# Side-chain changes in an antibody Fv against a Lysobacter DUF952 protein

An arginine on a β-strand is the most distinctive residue of this site on the target, a DUF952 domain-containing protein from Lysobacter. It offers a binder a positive charge, hydrogen-bonding groups and a long aliphatic stem to lie against.

Target sequence: MSSIDRDAAPEHGAATVSGADERKPAARAEFAGTHPRPDTIFHFATPADWQRAQASGAYAPDGWTREGFVHCATLAQLDGVIERHQRGRGALLRLSIDAAALGAALRYDWSERSGDYFPHVYAPIPLDAVRAVEPFAAPP

Starting Fv, heavy and light variable domains: VH: QVQLVQSGAEVKKPGASVKVSCKASGYTFTDYIMHWVRQAPGQGLEWMGYIIANLSFVKYNEKFRGKATMTSDTSASTAYMELSSLRSDDTAVYYCARESRTSMAMDYWGQGTTVTVSS VL: DIVMTQSPSTLSASVGDRVTITCKASQDVEFRVAWYQQKPGKAPKLLISDATNLESGVPSRFSGSGSGTEFTLTISSLQPDDFATYFCQQHHSMPWTFGQGTKLEIK

Folding the sequences together gives this model.
Amino acid sequence: MSSIDRDAAPEHGAATVSGADERKPAARAEFAGTHPRPDTIFHFATPADWQRAQASGAYAPDGWTREGFVHCATLAQLDGVIERHQRGRGALLRLSIDAAALGAALRYDWSERSGDYFPHVYAPIPLDAVRAVEPFAAPP
Amino acid sequence: QVQLVQSGAEVKKPGASVKVSCKASGYTFTDYIMHWVRQAPGQGLEWMGYIIANLSFVKYNEKFRGKATMTSDTSASTAYMELSSLRSDDTAVYYCARESRTSMAMDYWGQGTTVTVSS
Amino acid sequence: DIVMTQSPSTLSASVGDRVTITCKASQDVEFRVAWYQQKPGKAPKLLISDATNLESGVPSRFSGSGSGTEFTLTISSLQPDDFATYFCQQHHSMPWTFGQGTKLEIK
């Protein structure tokens, strides 16, 4: 059985992650999925995972079923995600994803570690939802 | 007002199939995940999986993969669950339940469909 | 699979009593626990989401607390309508799992 690691979610720097319960959803209703969300969210894919998606018609990273969702980030969160999770990954593809196309599959889940809500997609992402695919060289 | 109305009780013989329906009203069907949960007689609740209708995506609890098939008809705002190769231990009440937009809890439930499998 | 264990399995109480039902998770589930009430022949009804958030229309005598592996549902002053079976449920890790239930009976 694999565990879900919400702390591995894409994050911008750890502003306040040490058990500060006042940042939990009840105090942060604007992030609980009822507030305006960005039109575009992002994901960094390996070329191999992207190529597999071409055959199947929908994108999910290898092993995504362990957690049950695909990790994504807003534009504002990208710098933190790159710093924390993309270093050393080499040549990647940045996917720009139409949030409206995901409907009920898209949720903003609280990350205790980062003290912020991150977009999680609870299904493979249809290729029709991917608006752009851009080469990205991950920092060493 | 949100309402989930399920199809009526079914009595089946072993080896048959059954398809349970769940018609949603009072909200935009494709904006919400629909779950299926079963309750065997005198037992607790078991999560069977969910469907995301606008993506035609189903996530199964692996226990029910191959036994259950979840589908939907978005034009009818209706979710379906078909159980195949029925056995006596498939006897249970089957519920559809809507996932809340603000939590992963199931905020509205159908009335349940009793499926009885007996020879 | 994460096992949710409720205690007690059966609880006898009188109208006006304060009752407490406990749910223990076999692994850390953070705050991702819901509580449901079920009466005989009826569907479950959501009471509490995310461990502590009271659902709209649920009487304020119901409250939830806890995080991590131990969670509590409290009814501060029992009413006749509260005699039912109560289930906790985690949505931290798939598959989602429910506790075995606590039957609250009239004394």
């Amino acid at each position: 059985m694999s565990s879900i690691d919400r702390d591995a979610a894409p994050e911008h720097g750890a502003a306040t992650v040490s058990g500060a319960d006042e940042r939990k959803p009840a105090a942060r209703a604007e992030f609980a999925g009822t507030h305006p969300r960005p039109d575009t969210i992002f994901h960094f894919a390996t070329p191999a995972d992207w190529q597999r998606a071409q055959a199947s018609g929908a994108y999910a990273p290898d092993g995504w079923t362990r957690e049950g969702f695909v990790h994504c980030a807003t534009l504002a969160q990208l710098d933190g995600v790159i710093e924390r999770h993309q270093r050393g990954r080499g040549a990647l593809l940045r996917l720009s994803i139409d949030a409206a196309a995901l409907g009920a599959a898209l949720r903003y889940d609280w990350s205790e570690r980062s003290g912020d809500y991150f977009p999680h997609v609870y299904a493979p992402i249809p290729l029709d939802a991917v608006r752009a695919v851009e080469p990205f060289a991950a920092p060493p | 007002q949100v309402q989930l109305v399920q199809s009526g009780a079914e009595v089946k013989k072993p080896g048959a199939s059954v398809k349970v329906s769940c018609k949603a009203s009072g909200y935009t069907f494709t904006d919400y995940i629909m779950h299926w949960v079963r309750q065997a007689p005198g037992q607790g609740l078991e999560w069977m999986g969910y469907i995301i209708a606008n993506l035609s995506f189903v996530k199964y609890n692996e226990k029910f993969r191959g036994k259950a098939t979840m589908t939907s008809d978005t034009s009818a705002s209706t979710a379906y669950m078909e159980l195949s190769s029925l056995r006596s231990d498939d006897t249970a009440v089957y519920y559809c339940a809507r996932e809340s937009r603000t939590s992963m809890a199931m905020d509205y439930w159908g009335q349940g469909t009793t499926v009885t499998v007996s020879s | 699979d994460i096992v949710m264990t409720q205690s007690p399995s059966t609880l006898s109480a009188s109208v006006g009593d304060r009752v407490t039902i406990t749910c223990k998770a076999s692994q850390d589930v953070e705050f991702r626990v819901a509580w449901y009430q079920q009466k005989p022949g009826k569907a479950p009804k959501l009471l509490i989401s995310d461990a502590t958030n009271l659902e709209s229309g649920v009487p304020s005598r119901f409250s939830g607390s806890g995080s991590g592996t131990e969670f509590t549902l409290t009814i501060s002053s029992l009413q006749p309508d509260d005699f039912a079976t109560y289930f906790c449920q985690q949505h931290h890790s798939m598959p989602w799992t429910f506790g075995q239930g606590t039957k609250l009976e009239i004394k």

Every complex described here is a model, and every binding outcome is predicted from such models rather than measured. Residues are numbered sequentially along each chain, not by an antibody scheme.

In the starting design, that arginine, target Arg107, forms a salt bridge with heavy Glu99 and hydrogen bonds with the backbone of CDR-H3. Heavy Tyr50, Ile52 and Met104 gather around target Tyr122, while the light chain reaches target Arg6, Gly68 and Trp110. Each mutant is made from and compared with the baseline, the best design so far.

## Heavy arginine 101 to tyrosine

Changing heavy arginine 101 to tyrosine is predicted to be strongly deleterious, and the baseline stands. This CDR-H3 arginine lies near target Arg37, so a neutral ring might be expected to relieve repulsion. The mutant cannot be placed reliably on the target, however, and there are no contacts to explain the loss.

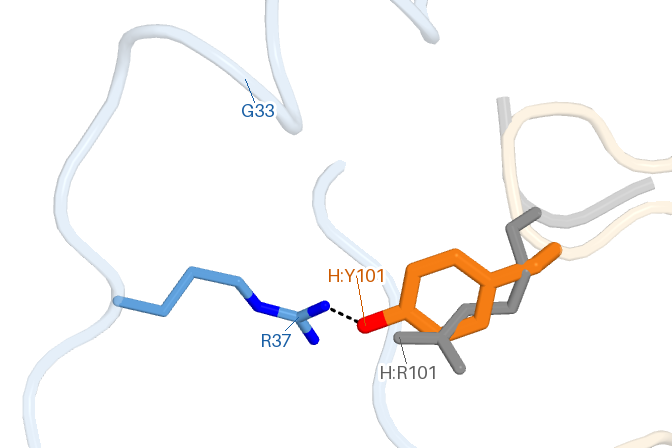
Heavy arginine 101 to tyrosine, with the old side chain in gray, the new one in orange, and target Gly33 and Arg37 in blue. Each close-up shows one of several predicted models, with close polar atoms joined by dashes; the description keeps to bonds found in a majority of the models.

## Light methionine 94 to phenylalanine

With light methionine 94 changed to phenylalanine, computed binding goes up. The methionine, in CDR-L3, rests on target Gly68; phenylalanine keeps that contact and also reaches target Tyr122. A flat, rigid ring plausibly suits the exposed backbone of a glycine and the aromatic residue beside it. This mutant becomes the baseline.

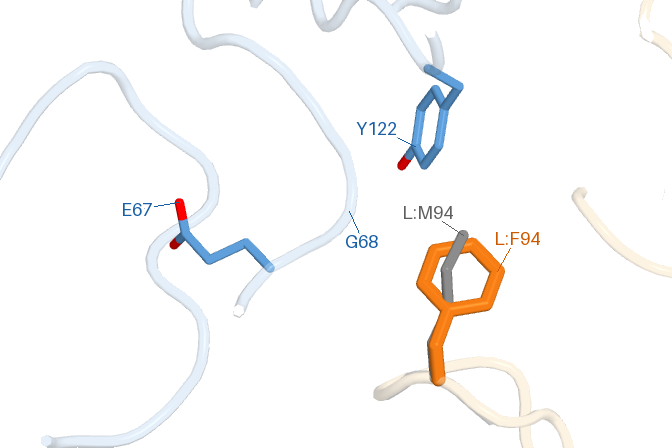
Light methionine 94 to phenylalanine, beside target Glu67, Gly68 and Tyr122.

## Light phenylalanine 94 to arginine

Changing light phenylalanine 94 to arginine sends computed binding sharply down. Arginine still lies against target Gly68 and Tyr122, and even adds a hydrogen bond to the backbone of target Glu67. That bond probably fails to repay the cost of stripping water from a charged group. Light Phe94 stays.

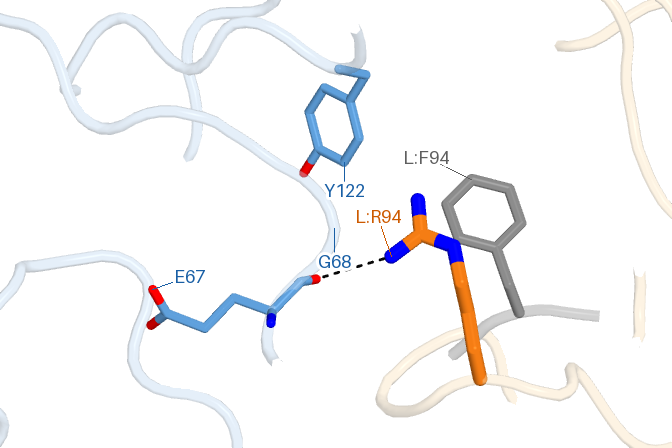
Light phenylalanine 94 to arginine, with target Glu67, Gly68 and Tyr122.

## Light arginine 32 to glutamate

In CDR-L1, light arginine 32 to glutamate is predicted to be deleterious. The arginine hydrogen-bonds to the backbone of target Trp110, despite sitting near the positive target Arg6. Glutamate forms salt bridges with target Arg6 and Arg28, but loses the backbone bond and approaches the negative target Asp109. The new ion pairs apparently do not make up for removing the arginine, which is retained.

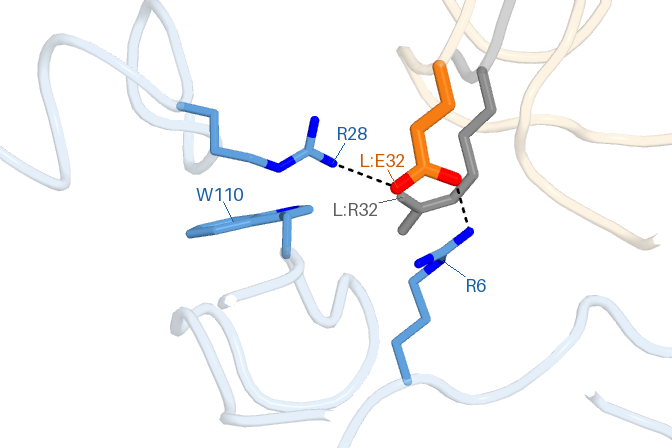
Light arginine 32 to glutamate, among target Arg6, Arg28 and Trp110.

## Heavy leucine 55 to glutamate and heavy threonine 102 to valine

Together, heavy leucine 55 to glutamate and heavy threonine 102 to valine are predicted to be severely deleterious. In the baseline, heavy Leu55 of CDR-H2 leans on target Pro126, while heavy Thr102 of CDR-H3 has no lasting target contact. The mutant yields no trustworthy bound arrangement. A charge facing a nonpolar proline is a reasonable suspect, but the two effects cannot be separated. Neither change is kept.

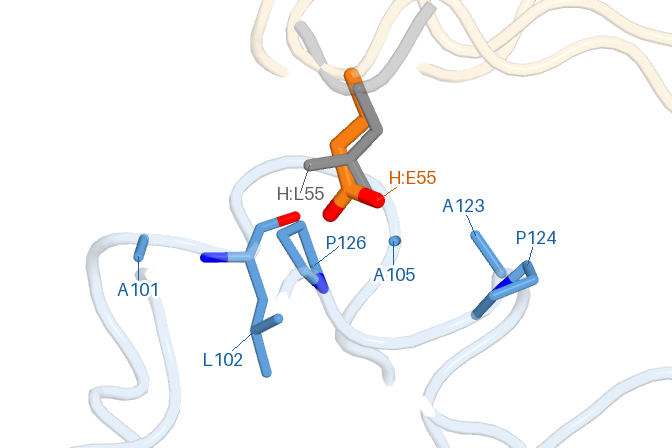
Heavy leucine 55 to glutamate, near target Leu102, Ala105, Pro124 and Pro126.

## Heavy tyrosine 50 to alanine and light serine 93 to glycine

When heavy tyrosine 50 to alanine is paired with light serine 93 to glycine, computed binding goes far down. The CDR-H2 tyrosine hydrogen-bonds to the backbone of target Tyr122, and the CDR-L3 serine only grazes target Ile4. Neither replacement maintains a contact. Losing the tyrosine's bond and bulk seems the likelier cause, although glycine could also loosen its loop. The baseline is unchanged.

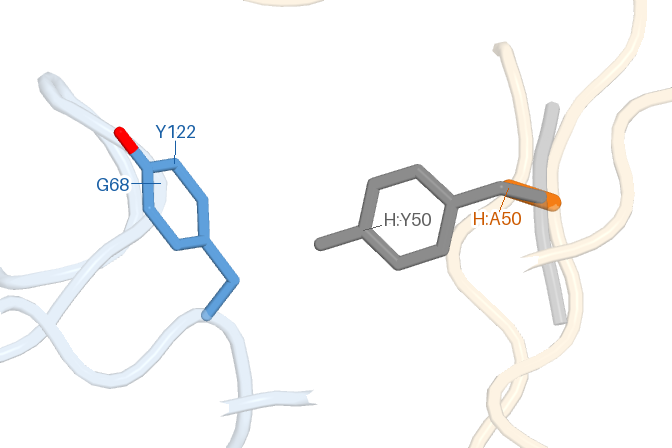
Heavy tyrosine 50 to alanine, with target Gly68 and Tyr122.

## Light arginine 32 to aspartate and light threonine 52 to asparagine

Combining light arginine 32 to aspartate with light threonine 52 to asparagine is predicted to be deleterious. Like glutamate, aspartate pairs with target Arg6 and Arg28 and gives up the bond to target Trp110. The CDR-L2 asparagine brushes target Ala27, where threonine has no regular partner, and light Glu30 settles against target Glu112. The result echoes the earlier acidic mutant, though the second change may contribute. Both are dropped.

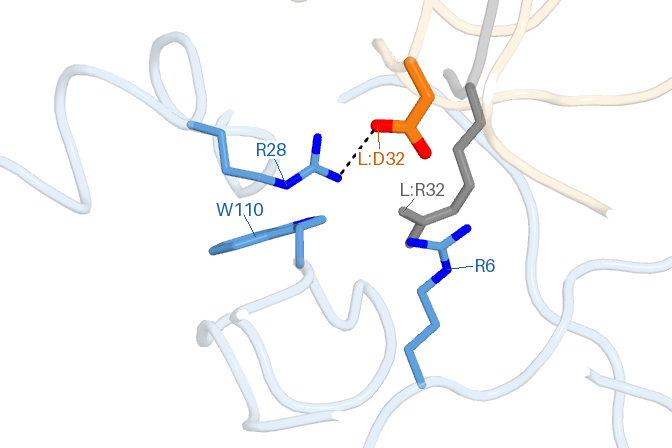
Light arginine 32 to aspartate, among target Arg6, Arg28 and Trp110.

## Heavy arginine 101 to lysine

The change of heavy arginine 101 to lysine is predicted to be beneficial, and it joins light Phe94 in the baseline. The close approach to target Arg37 disappears, and lysine lightly touches target Ala104 and Arg107. Elsewhere, light Phe31 gains contact with target Arg28. Reduced repulsion may help, but cannot be the whole account, since uncharged tyrosine fares so poorly. The loop may also need a slender, flexible or positive side chain here.

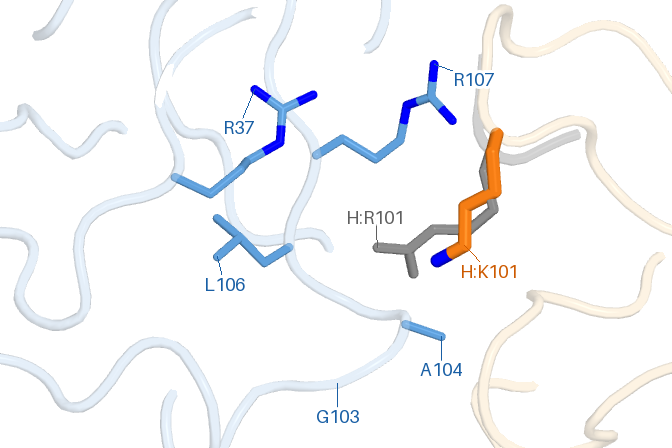
Heavy arginine 101 to lysine, near target Arg37, Ala104 and Arg107.

## Heavy methionine 106 to phenylalanine

Changing heavy methionine 106 to phenylalanine is predicted to be neutral. Neither side chain at this CDR-H3 position engages the target consistently, which fits a result about level with the baseline. The baseline remains as it is.

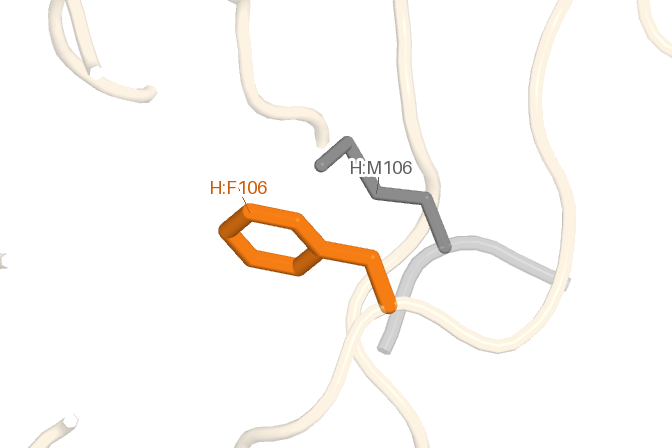
Heavy methionine 106 to phenylalanine, with no target residue near enough to draw.

## Light arginine 32 to tyrosine

For light arginine 32 to tyrosine, computed binding goes down. Tyrosine preserves both the packing against target Arg6 and the bond to the backbone of target Trp110, and it replaces the charge repulsion with a hydrogen bond to Arg6. These contacts do not explain the decline. They also caution against blaming the acidic mutants solely on the lost backbone bond. Light Arg32 stays.

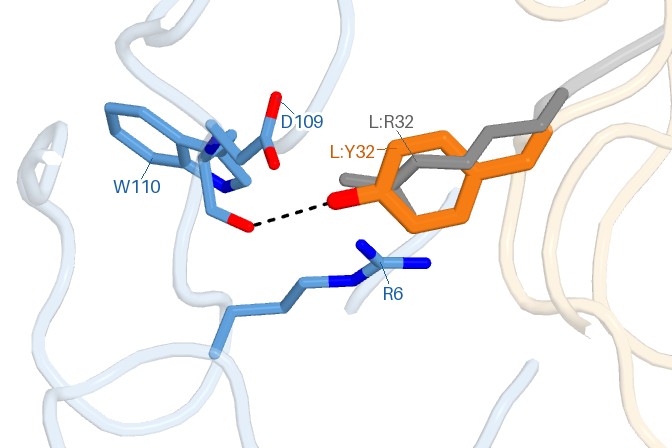
Light arginine 32 to tyrosine, beside target Arg6, Asp109 and Trp110.

## Light glutamate 30 to lysine

A charge reversal in CDR-L1, light glutamate 30 to lysine, is predicted to be deleterious. Glutamate only skims target Ile4 and Glu112, whereas lysine forms a salt bridge with target Asp5 and lies along Glu112. Heavy Met104 and light His91 and His92 gain contacts with target Arg6, while light Phe31 loses target Arg28. Most of the gains involve the target's N-terminal segment, which may be costly to hold still, but the cause is uncertain. The change is not kept.

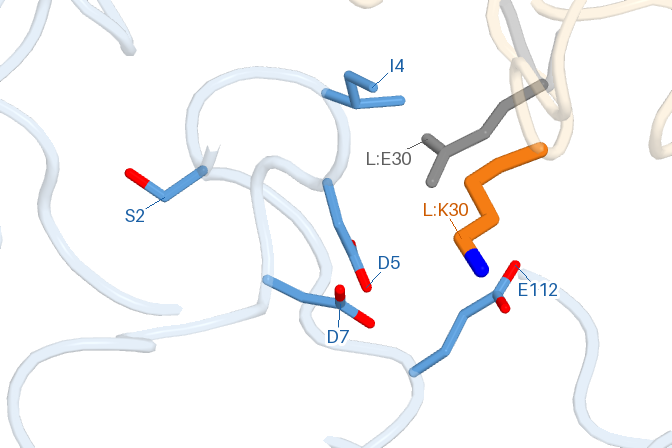
Light glutamate 30 to lysine, near target Ile4, Asp5 and Glu112.

## Heavy methionine 104 to lysine and light phenylalanine 94 to arginine

With heavy methionine 104 to lysine and light phenylalanine 94 to arginine, computed binding goes down steeply. The CDR-H3 methionine lies against target Arg107 and Tyr122. Lysine leaves Arg107, keeps and hydrogen-bonds to Tyr122, and forms a salt bridge with target Asp109. Light Arg94 hardly reaches target Glu67, Gly68 and Tyr122.

The Fv also shifts: the backbone of heavy Lys101 bonds to target Arg107, while light Arg32 and His92 draw away from target Arg6 and Ile4, respectively. Light Arg94 is already strongly deleterious alone, so the lysine cannot be judged. Neither change is carried forward.

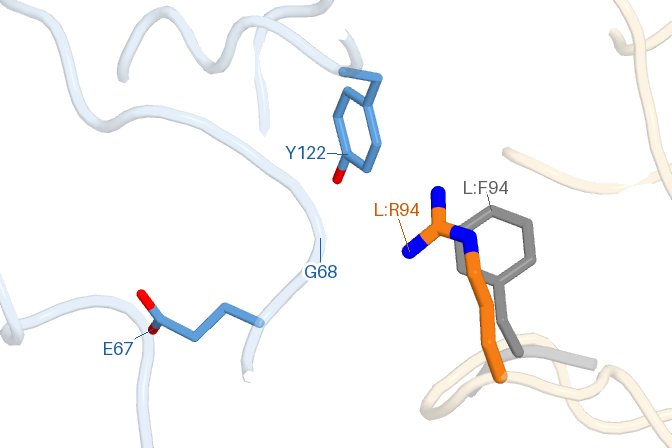
Light phenylalanine 94 to arginine in the double mutant, with target Glu67, Gly68 and Tyr122.

## Heavy methionine 104 to histidine and heavy methionine 106 to phenylalanine

Pairing heavy methionine 104 to histidine with heavy methionine 106 to phenylalanine is predicted to be beneficial, and both enter the baseline. Where heavy Met104 simply rests on target Arg107 and Tyr122, histidine both packs against and hydrogen-bonds to target Arg107, Asp109 and Tyr122. Its compact ring can donate and accept hydrogen bonds, which suits a patch of mixed charge. The backbone of heavy Lys101 also bonds to target Arg107, while light Phe31 loses target Arg28.

Heavy position 106 still has no stable target contact, and its change is neutral alone. Histidine is therefore the likely source of the gain, although cooperation between the two is possible.

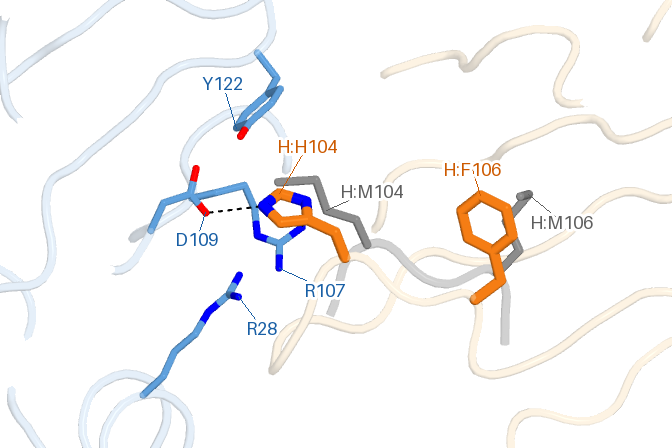
Heavy methionine 104 to histidine and methionine 106 to phenylalanine, with target Arg28, Arg107, Asp109 and Tyr122.

## Heavy phenylalanine 57 to methionine

When heavy phenylalanine 57 is changed to methionine, computed binding goes down. The CDR-H2 ring sits against target Trp64, Ala123 and Pro124, and methionine holds only the alanine and proline. The missing aromatic contact with tryptophan probably accounts for the loss, and heavy Phe57 stays.

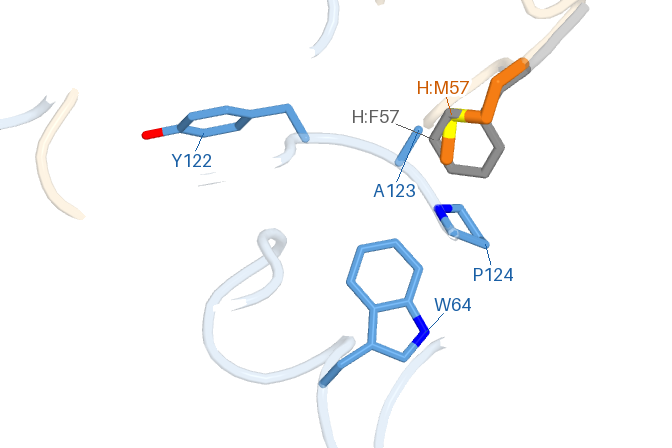
Heavy phenylalanine 57 to methionine, beside target Trp64, Tyr122, Ala123 and Pro124.

## The resulting design

The best design of the series carries light Phe94 with heavy Lys101, His104 and Phe106. Its predicted binding is far better than that of the start.

Final sequence: VH: QVQLVQSGAEVKKPGASVKVSCKASGYTFTDYIMHWVRQAPGQGLEWMGYIIANLSFVKYNEKFRGKATMTSDTSASTAYMELSSLRSDDTAVYYCARESKTSHAFDYWGQGTTVTVSS VL: DIVMTQSPSTLSASVGDRVTITCKASQDVEFRVAWYQQKPGKAPKLLISDATNLESGVPSRFSGSGSGTEFTLTISSLQPDDFATYFCQQHHSFPWTFGQGTKLEIK

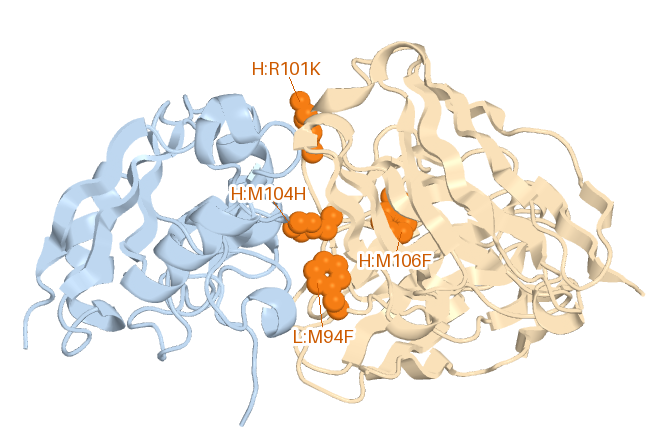
The whole final complex, with the target in pale blue, the binder in pale orange, and side chains that differ from the start as orange spheres.

## What this target wants from a binder

The predictions favor an interface centered on target Arg107 and Tyr122. Heavy Glu99 and the CDR-H3 backbone hold the arginine, heavy Tyr50 bonds to the tyrosine's backbone, and a polar ring, heavy His104, links both residues with target Asp109. At heavy 101, lysine is preferred to arginine, and tyrosine is best avoided.

Around this center, the models favor aromatic rings at light 94, over target Gly68 and Tyr122, and at heavy 57, against target Trp64. Methionine is poorer at both positions, and arginine is much poorer at light 94. Keeping heavy Tyr50 and the nonpolar heavy Leu55 also looks prudent, though that evidence comes from double mutants.

In CDR-L1, the predictions favor leaving light Glu30 and Arg32 in place. Charge reversals there create salt bridges, yet the mutants carrying them have lower computed binding, so a new ion pair alone is a poor reason to accept a change against this target.